# A nanobody against a ribonuclease P protein

A phenylalanine sits on a helix of the ribonuclease P protein component from Bacteroidota, between histidine and aspartate neighbours and near a group of strands and an arginine-rich loop. This site was the target for a nanobody. Every structure and binding outcome described here came from computer prediction, and none was measured.

Target sequence: MNSQHLPKNMRVRGLKAVHTLFDLGESFFIHPFRVVYVYRGGESLQPVRLLVSVSRRNFRRAVDRNVLKRRIKEGWRKNIGPETEKLKNMDVGLIYVSKKIEQYSSIEDKIIQIIERLNHLNEGSQ

Starting nanobody: DVQLQESGGGLVQAGGSLRLSCAASGSISDFFFVGWWRQAPGKEREFVARILDGKSIYLADSVKGRFTISIDSAENTLALQMNRLKPEDTAVYYCFAMDARDYWGQGTQVTVSS

Structure prediction before any mutation:
């Protein structure tokens, strides 16, 4: 496995978790992302989990979807660190809604903005 | 701007069936998320069913086995087939679609008499 992949405990997985996130979660928009998020609850702090979705209807070719997913996951992995402690027990979905394949630097810049907004939404965790 | 219009609501006896349709001014298949919510008098709007990315279907526990959700590509509509209706299903049913923005229909009344 590539050492740059997100660990399994940092990925949203399972039918109920996906339902809770996408169907019941809260959201906001920072182009090119629709961001959905929800708190899992629980007694112990668990790392933030990520799910990335790139629409098949916007990108017919799997190679294009995989390029975008890889860029998004890498931008997320590089910018999740000690300063994101406030995101504990949060599930986050990044839905790529642009019809253009954005450059990595643009994607990473927006991911940094998303992380900053999520941190501010979670200020009550202090 | 996208507009959603529901149809197919009405009065039906318990145990009966209704089929709701939602027409979109754009292509219904272009949305990442399409689904149905409902709101009974005095209650909050609650999730009923949705399709993610044209493939992933999820239905609320209260309607599983009774309701079916689908996209009719030929008619460009989102459909909700409601079978074995109960008085508890009485509500205004809203079509919902999402990409960068949220889009809601005006709602259609479903009334299930005992």
């Amino acid at each position: 496995m590539n050492s740059q992949h997100l660990p399994k405990n940092m990925r949203v997985r399972g039918l109920k978790a996906v339902h809770t996130l996408f169907d019941l979660g809260e959201s906001f928009f920072i182009h090119p992302f629709r961001v959905v998020y929800v708190y899992r609850g629980g007694e112990s702090l668990q790392p933030v989990r990520l799910l990335v979705s790139v629409s098949r209807r916007n990108f017919r070719r799997a190679v294009d979807r995989n390029v975008l997913k890889r860029r998004i996951k890498e931008g997320w992995r590089k910018n999740i660190g000690p300063e994101t402690e406030k995101l504990k027990n949060m599930d986050v979905g990044l839905i790529y809604v642009s019809k253009k394949i954005e450059q990595y630097s643009s994607i990473e810049d927006k991911i940094i903005q998303i992380i900053e907004r999520l941190n501010h939404l979670n200020e009550g965790s202090q | 701007d996208v507009q959603l219009q529901e149809s197919g609501g009405g009065l039906v006896q318990a145990g009966g069936s209704l089929r709701l349709s939602c027409a979109a001014s754009g292509s219904i298949s272009d949305f990442f998320f399409v689904g149905w919510w409902r709101q009974a008098p005095g209650k909050e709007r609650e999730f009923v069913a949705r399709i993610l990315d044209g493939k992933s279907i999820y239905l609320a526990d209260s309607v599983k086995g009774r309701f079916t959700i689908s996209i009719d590509s030929a008619e460009n509509t989102l459909a909700l087939q409601m079978n074995r209706l109960k008085p508890e299903d009485t509500a205004v049913y809203y079509c919902f679609a999402m990409d960068a923005r949220d889009y809601w229909g005006q709602g259609t009344q479903v009334t299930v008499s005992s």

Residues are numbered sequentially along each chain, without an antibody numbering scheme. That phenylalanine is target F22. A script chose the mutations, always in the nanobody, and each candidate was built on and compared with the best design so far.

## Around F22 and the neighbouring strands

The first candidate was F32L+R101D. In the nanobody's CDR1 loop, F32 lay against target F22, S53 and I95, while R101 in CDR3 only grazed target R34. The modelled interaction got weaker. No reliable binding arrangement emerged, so contacts could not show which mutation was responsible.

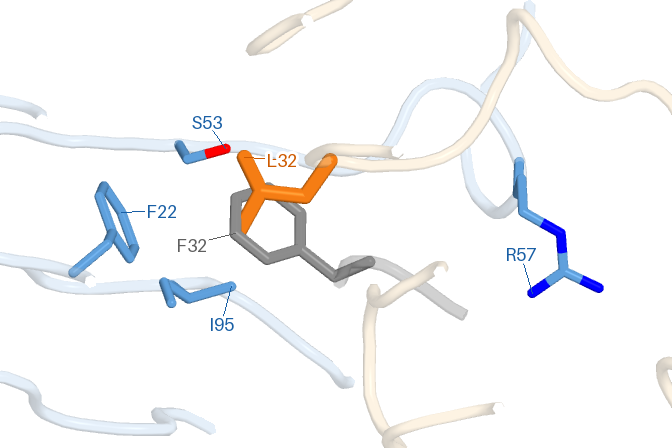
F32L beside target F22, S53 and I95, with the old side chain gray, the new one orange and target residues blue. The close-ups each come from a single predicted structure, whose polar contacts are dashed; a bond that most other predictions lack is treated as absent in the text.

F32D+A100H changed the same CDR1 position along with A100, which touched target V97 and hydrogen-bonded to R34 through the backbone. The pair was predicted to be severely damaging, and the nanobody's placement became uncertain. Burying aspartate beside F22 and I95 would probably be costly, though histidine may also have crowded V97.

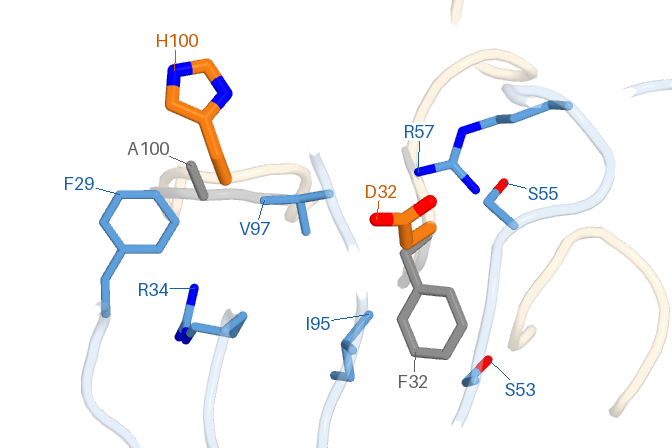
F32D+A100H laid onto the earlier pose, near target R34, S53, I95 and V97.

F32L+L52I altered two residues that touched target F22, one in CDR1 and one in CDR2. The modelled interaction got stronger, making this the best design so far. L32 kept the phenylalanine's partners, I52 shifted to target V18, and nanobody D30 reached target R56, although the F47 contact with target D23 and the D99 backbone bond to target R34 disappeared. The aliphatic pair may have fitted the hydrophobic surface better. Since leucine was workable here, suspicion for the first result shifted toward R101D.

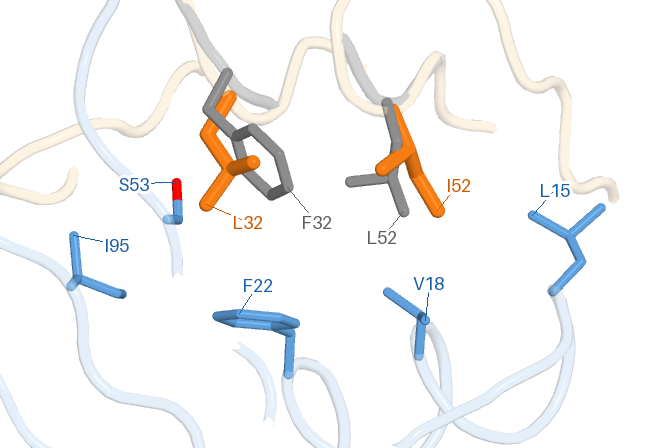
F32L+L52I near target V18, F22, S53 and I95, with the old binder laid onto the new pose.

## The helix at L15 and H19

L32F+Y58R+R101G restored the phenylalanine beside target F22, removed the arginine skimming R34, and replaced CDR2's Y58, which rested against target L15, K16 and H19. The modelled interaction became much weaker, with no dependable pose. An arginine near K16 could have been repelled, but the three effects were inseparable.

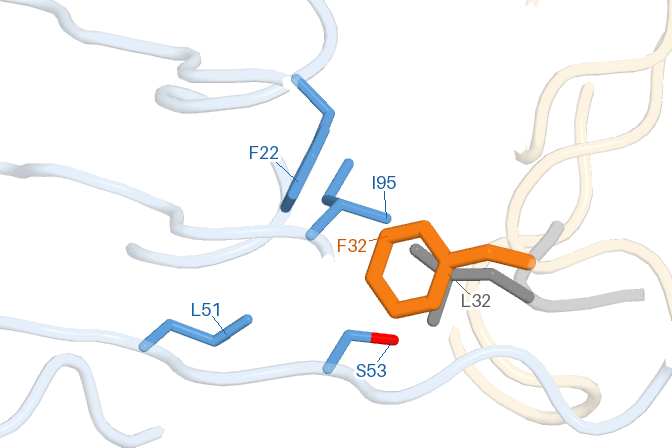
L32F among target F22, L51, S53 and I95.

Y58R+A100E exchanged that same helix-facing tyrosine and the alanine touching target V97. This too was predicted to be heavily damaging, and the complex could not be modelled with confidence. Both mutations put charges against partly hydrophobic surfaces, a plausible cost in either place.

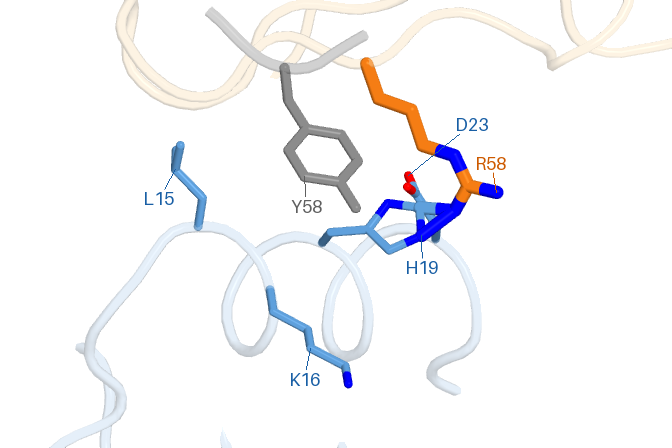
Y58R beside target L15, K16, H19 and D23.

In F33V+I57V+R101F, the outgoing F33 now touched target F22, while I57 and R101 only brushed target L15 and R34, respectively. The combination was predicted to be advantageous and was carried forward. The valines kept their predecessors' contacts, and F101 found target F29. Nanobody R50 settled against target D23, I52 reached F22, and D99 regained its backbone bond to R34. Trading a positive charge near R34 for an aromatic contact may have helped, although no mutation was tested alone.

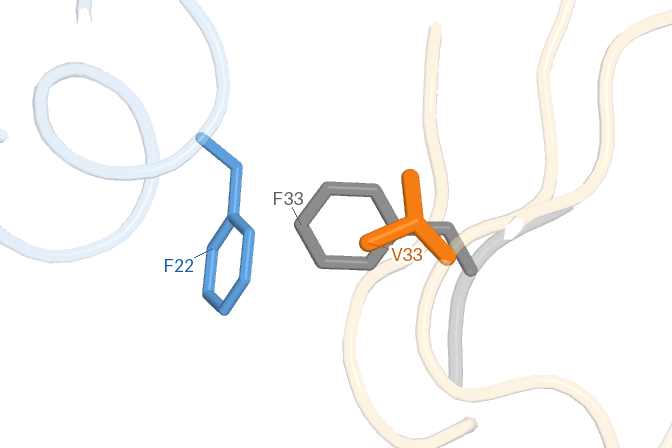
F33V next to target F22.

Y58D+F101Y+Y103R changed the tyrosine against target L15 and H19, the new phenylalanine against F29, and a tyrosine at the fringe of target R57. The modelled interaction weakened sharply, leaving no trustworthy arrangement. Aspartate would cover little of the helix, and R103 might have been repelled by the basic loop.

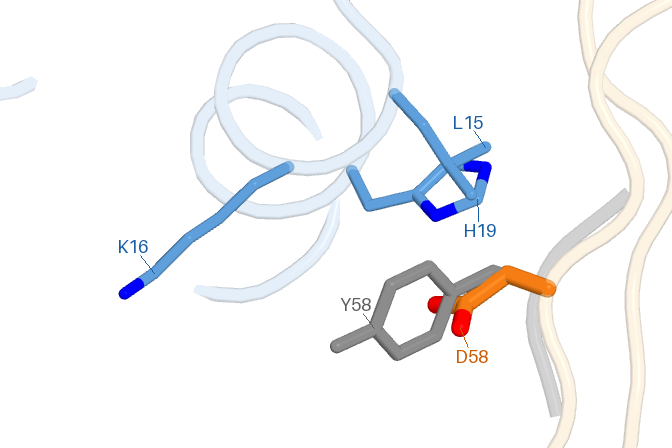
Y58D beside target L15, K16 and H19.

## The loop from S55 to R60

Next came S56K+D99E. Nanobody S56 hardly met target L15, while D99 had its backbone bond to R34 and a salt bridge with target R57. The modelled interaction got stronger, and this became the best design so far. K56 lay against target V18. E99 gave up the salt bridge but kept the backbone bond and hydrogen-bonded to target S55. Extra reach may have served both positions, since lysine offers a hydrocarbon stem and glutamate extends one carbon farther than aspartate.

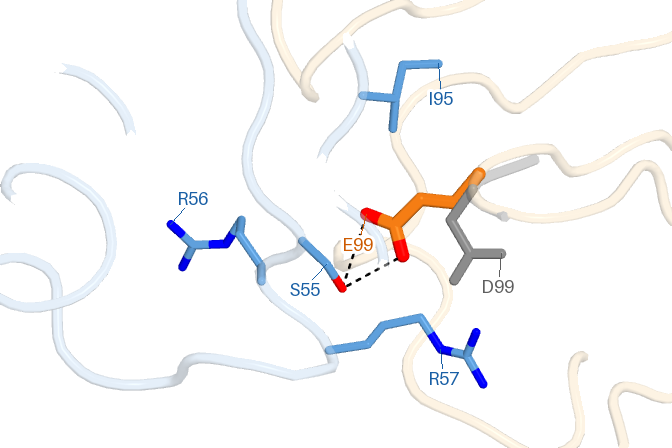
D99E near target S55, R56, R57 and I95.

D30R+Y58W replaced an aspartate salt-bridged to target R56 and R60, plus the tyrosine on L15 and H19. The pair was predicted to be tolerated, with essentially no change, and was not kept. R30 hydrogen-bonded to the R56 backbone but came close to the like-charged R60, and nanobody S29 gained a backbone bond to R56. W58 retained the tyrosine's partners, adding contact with K16 and a hydrogen bond to H19. These gains may have offset the lost salt bridges.

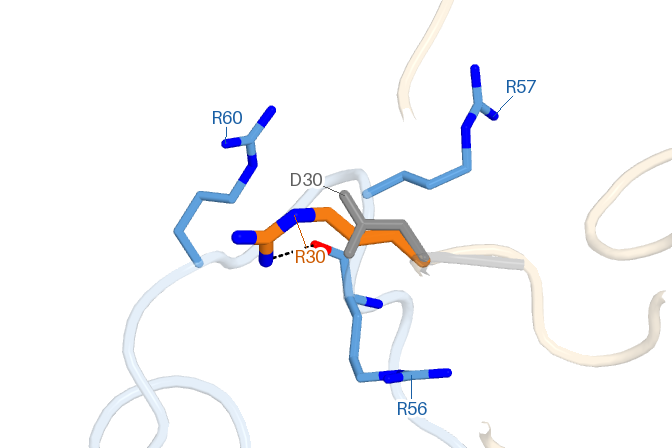
D30R beside target R56, R57 and R60.

## The face of F22 and its helix

Y58F+M98I removed the hydroxyl from the ring against target L15 and H19 and replaced a CDR3 methionine spanning target F22, R34 and I95. The modelled interaction got far weaker. F58 held the same contacts, but I98 lost I95 and scarcely reached the other partners, and K56 left target V18. The shorter, branched isoleucine was the likelier culprit, though a role for the hydroxyl could not be excluded.

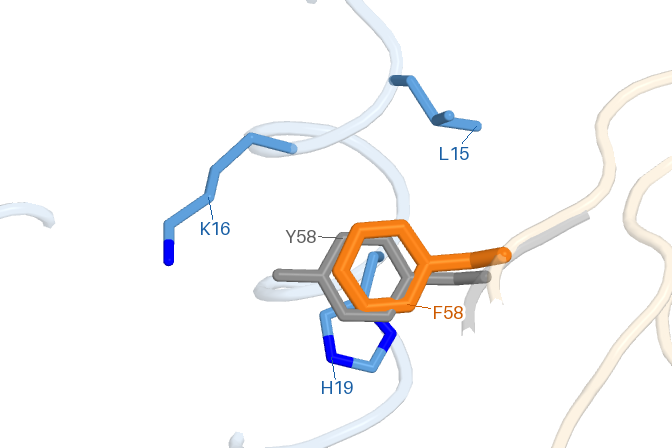
Y58F beside target L15, K16 and H19.

V33L+R50H enlarged the valine on target F22 and replaced the CDR2 arginine that hydrogen-bonded to H19 and formed a salt bridge with D23. The change was predicted to be damaging. L33 still touched F22, but H50 merely rested against H19, and K56 again lost V18. Histidine, shorter and mostly uncharged, probably could not stand in for arginine's polar bonds.

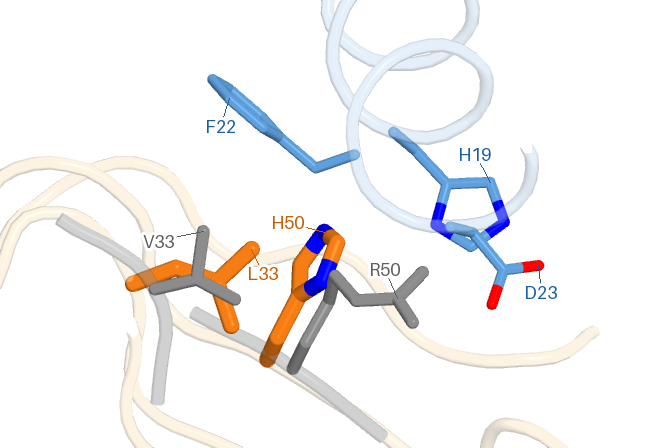
V33L+R50H facing target H19, F22 and D23.

I52E+A100Y+F101I altered three nonpolar contacts: I52 with target V18 and F22, A100 with V97, and F101 with F29. A much weaker modelled interaction followed, without a credible pose. Charge on the hydrophobic helix face, bulk at position 100 and loss of the aromatic ring were all possible causes.

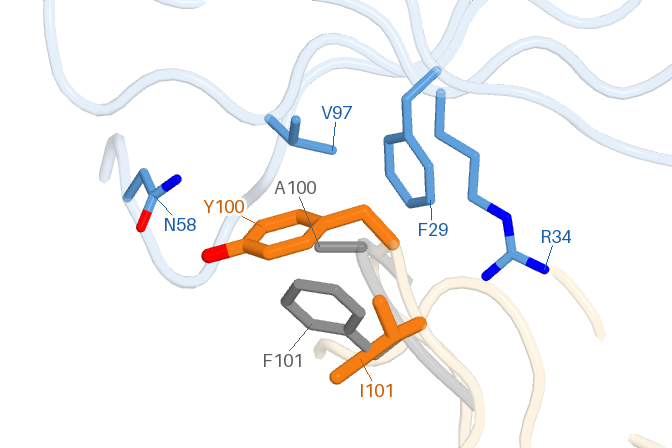
A100Y+F101I laid onto the earlier pose, near target F29, R34 and V97.

L32R+E99Y swapped the leucine among target F22, S53 and I95 and the glutamate bonded to S55 and R34. This was predicted to be severely damaging, and no convincing complex formed. Like aspartate earlier, arginine would have brought a charge into a largely nonpolar spot, while tyrosine might not have preserved the S55 bond.

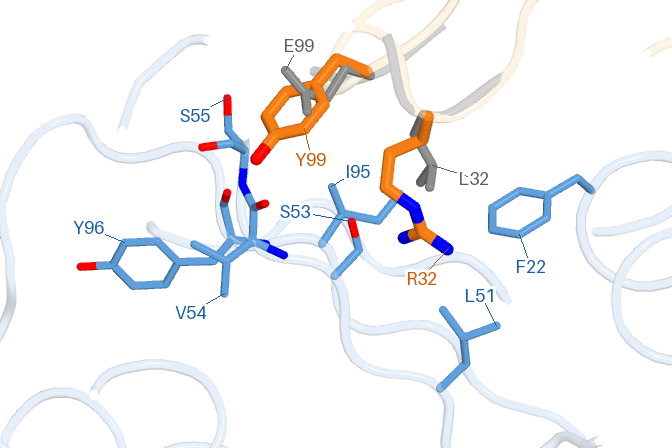
L32R+E99Y laid onto the earlier pose, near target F22, S53, S55 and I95.

D30N+L32F+V57P neutralized the aspartate paired with target R56 and R60, enlarged the leucine beside F22, and put proline where valine skimmed L15. The modelled interaction weakened greatly. F32 and P57 kept the earlier contacts, but N30 made no salt bridges and K56 slipped off V18. Unlike the D30R candidate, this one gained no compensating bonds, and proline may also have distorted CDR2.

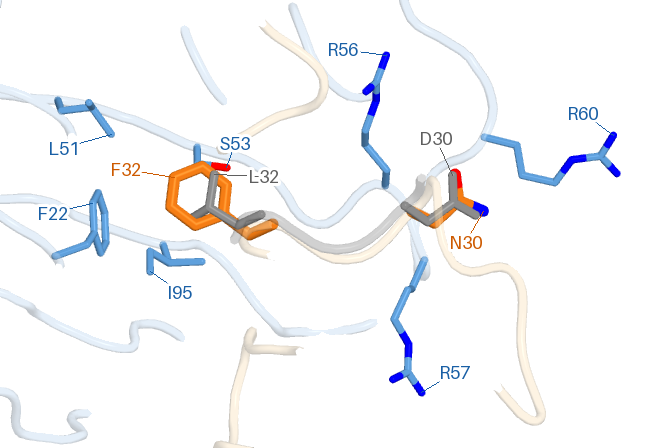
D30N+L32F near target F22, I95, R56, R57 and R60.

## R34 and H19

Y58S+D102V removed the ring against target L15 and H19 and the CDR3 aspartate salt-bridged to target R34. The prediction was that this would be very damaging, and the binding geometry was unresolved. Serine could hardly cover the same surface, and valine could not pair with a charge.

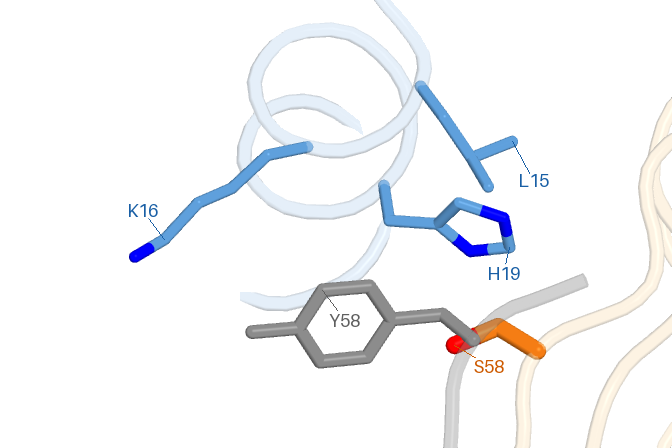
Y58S beside target L15, K16 and H19.

V57G+D102S changed the valine at the edge of target L15 and the same partner of R34. Again the modelled interaction got far weaker. G57 stayed marginal, and S102 made only glancing contact with R34. Nanobody R50 and I52 moved against target H19, but R50 lost its hydrogen bond there, framework residue F47 left H19, and K56 left V18. Losing the salt bridge probably mattered, and glycine may have loosened CDR2.

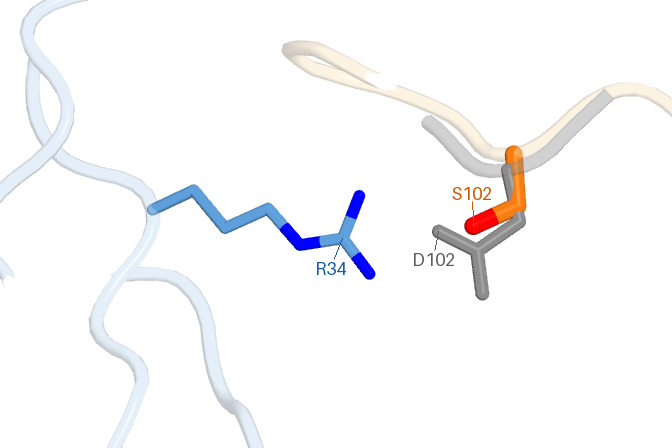
D102S next to target R34.

Y58H+E99Q+A100W replaced the tyrosine on target L15 and H19, the glutamate bonded to S55, and the alanine beside V97. The trio was predicted to be strongly damaging and yielded no reliable placement. Every larger residue tried at position 100 had accompanied a steep decline, suggesting limited room, though always alongside other mutations.

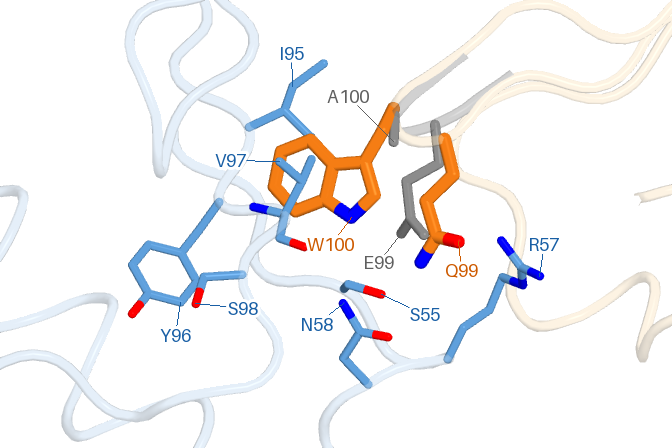
E99Q+A100W laid onto the earlier pose, near target S55, R57, I95 and V97.

F31E+Y58H changed a CDR1 phenylalanine lying against target R57 and the tyrosine on L15 and H19. The modelled interaction became much weaker. E31 formed a salt bridge with R57, and H58 touched H19 and gained a backbone hydrogen bond with it, but lost L15. The new polar bonds apparently did not repay the lost aromatic packing.

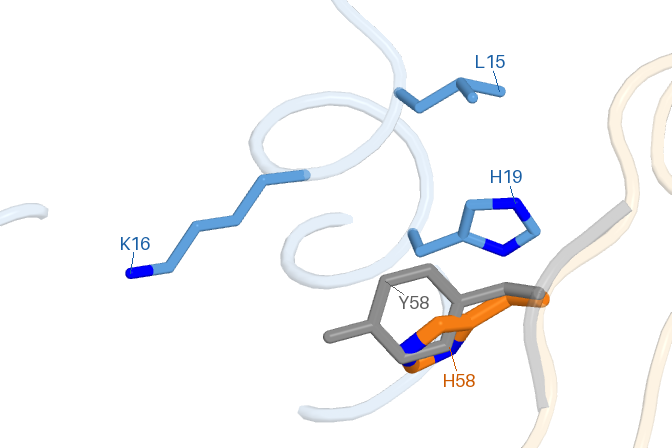
Y58H beside target L15, K16 and H19.

## What this target wants

The best design overall came from the S56K+D99E candidate and carried F32L+F33V+L52I+S56K+I57V+D99E+R101F. Its predicted interaction was far stronger than the starting nanobody's, and its interface was modelled with confidence.

Final nanobody: DVQLQESGGGLVQAGGSLRLSCAASGSISDFLVVGWWRQAPGKEREFVARIIDGKKVYLADSVKGRFTISIDSAENTLALQMNRLKPEDTAVYYCFAMEAFDYWGQGTQVTVSS

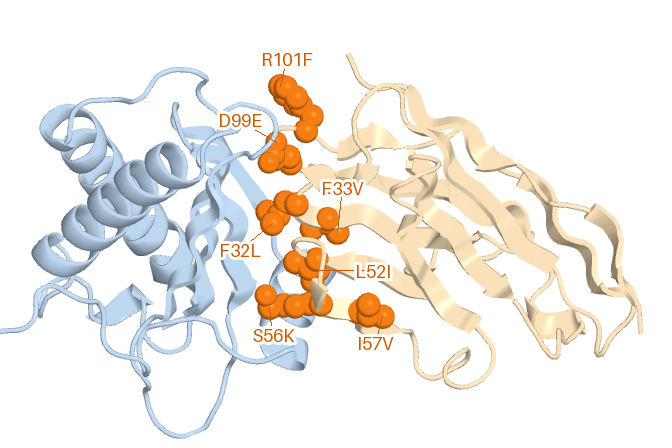
The whole final complex, with the target pale blue, the nanobody pale orange and side chains that differ from the start as orange spheres.

Because mutations always came in groups, the preferences at individual positions are inferences. The predictions favored a hydrophobic centre, with nanobody L32, V33, I52 and M98 gathered around target F22 and extending to V18 and I95. They also favored a large aromatic at 58 against target L15 and H19, phenylalanines at 31 and 101 against target R57 and F29, and a small residue at 100 beside V97.

Around that centre, the favored side chains had specific partners: nanobody R50 with target D23 and H19, D102 with R34, D30 with R56 and R60, E99 with S55, and K56 along V18. The models argued against charges at 32 or 52, bulk at 100, small or charged residues at 58, a shorter branched residue at 98, and giving up a salt bridge without gaining something in its place.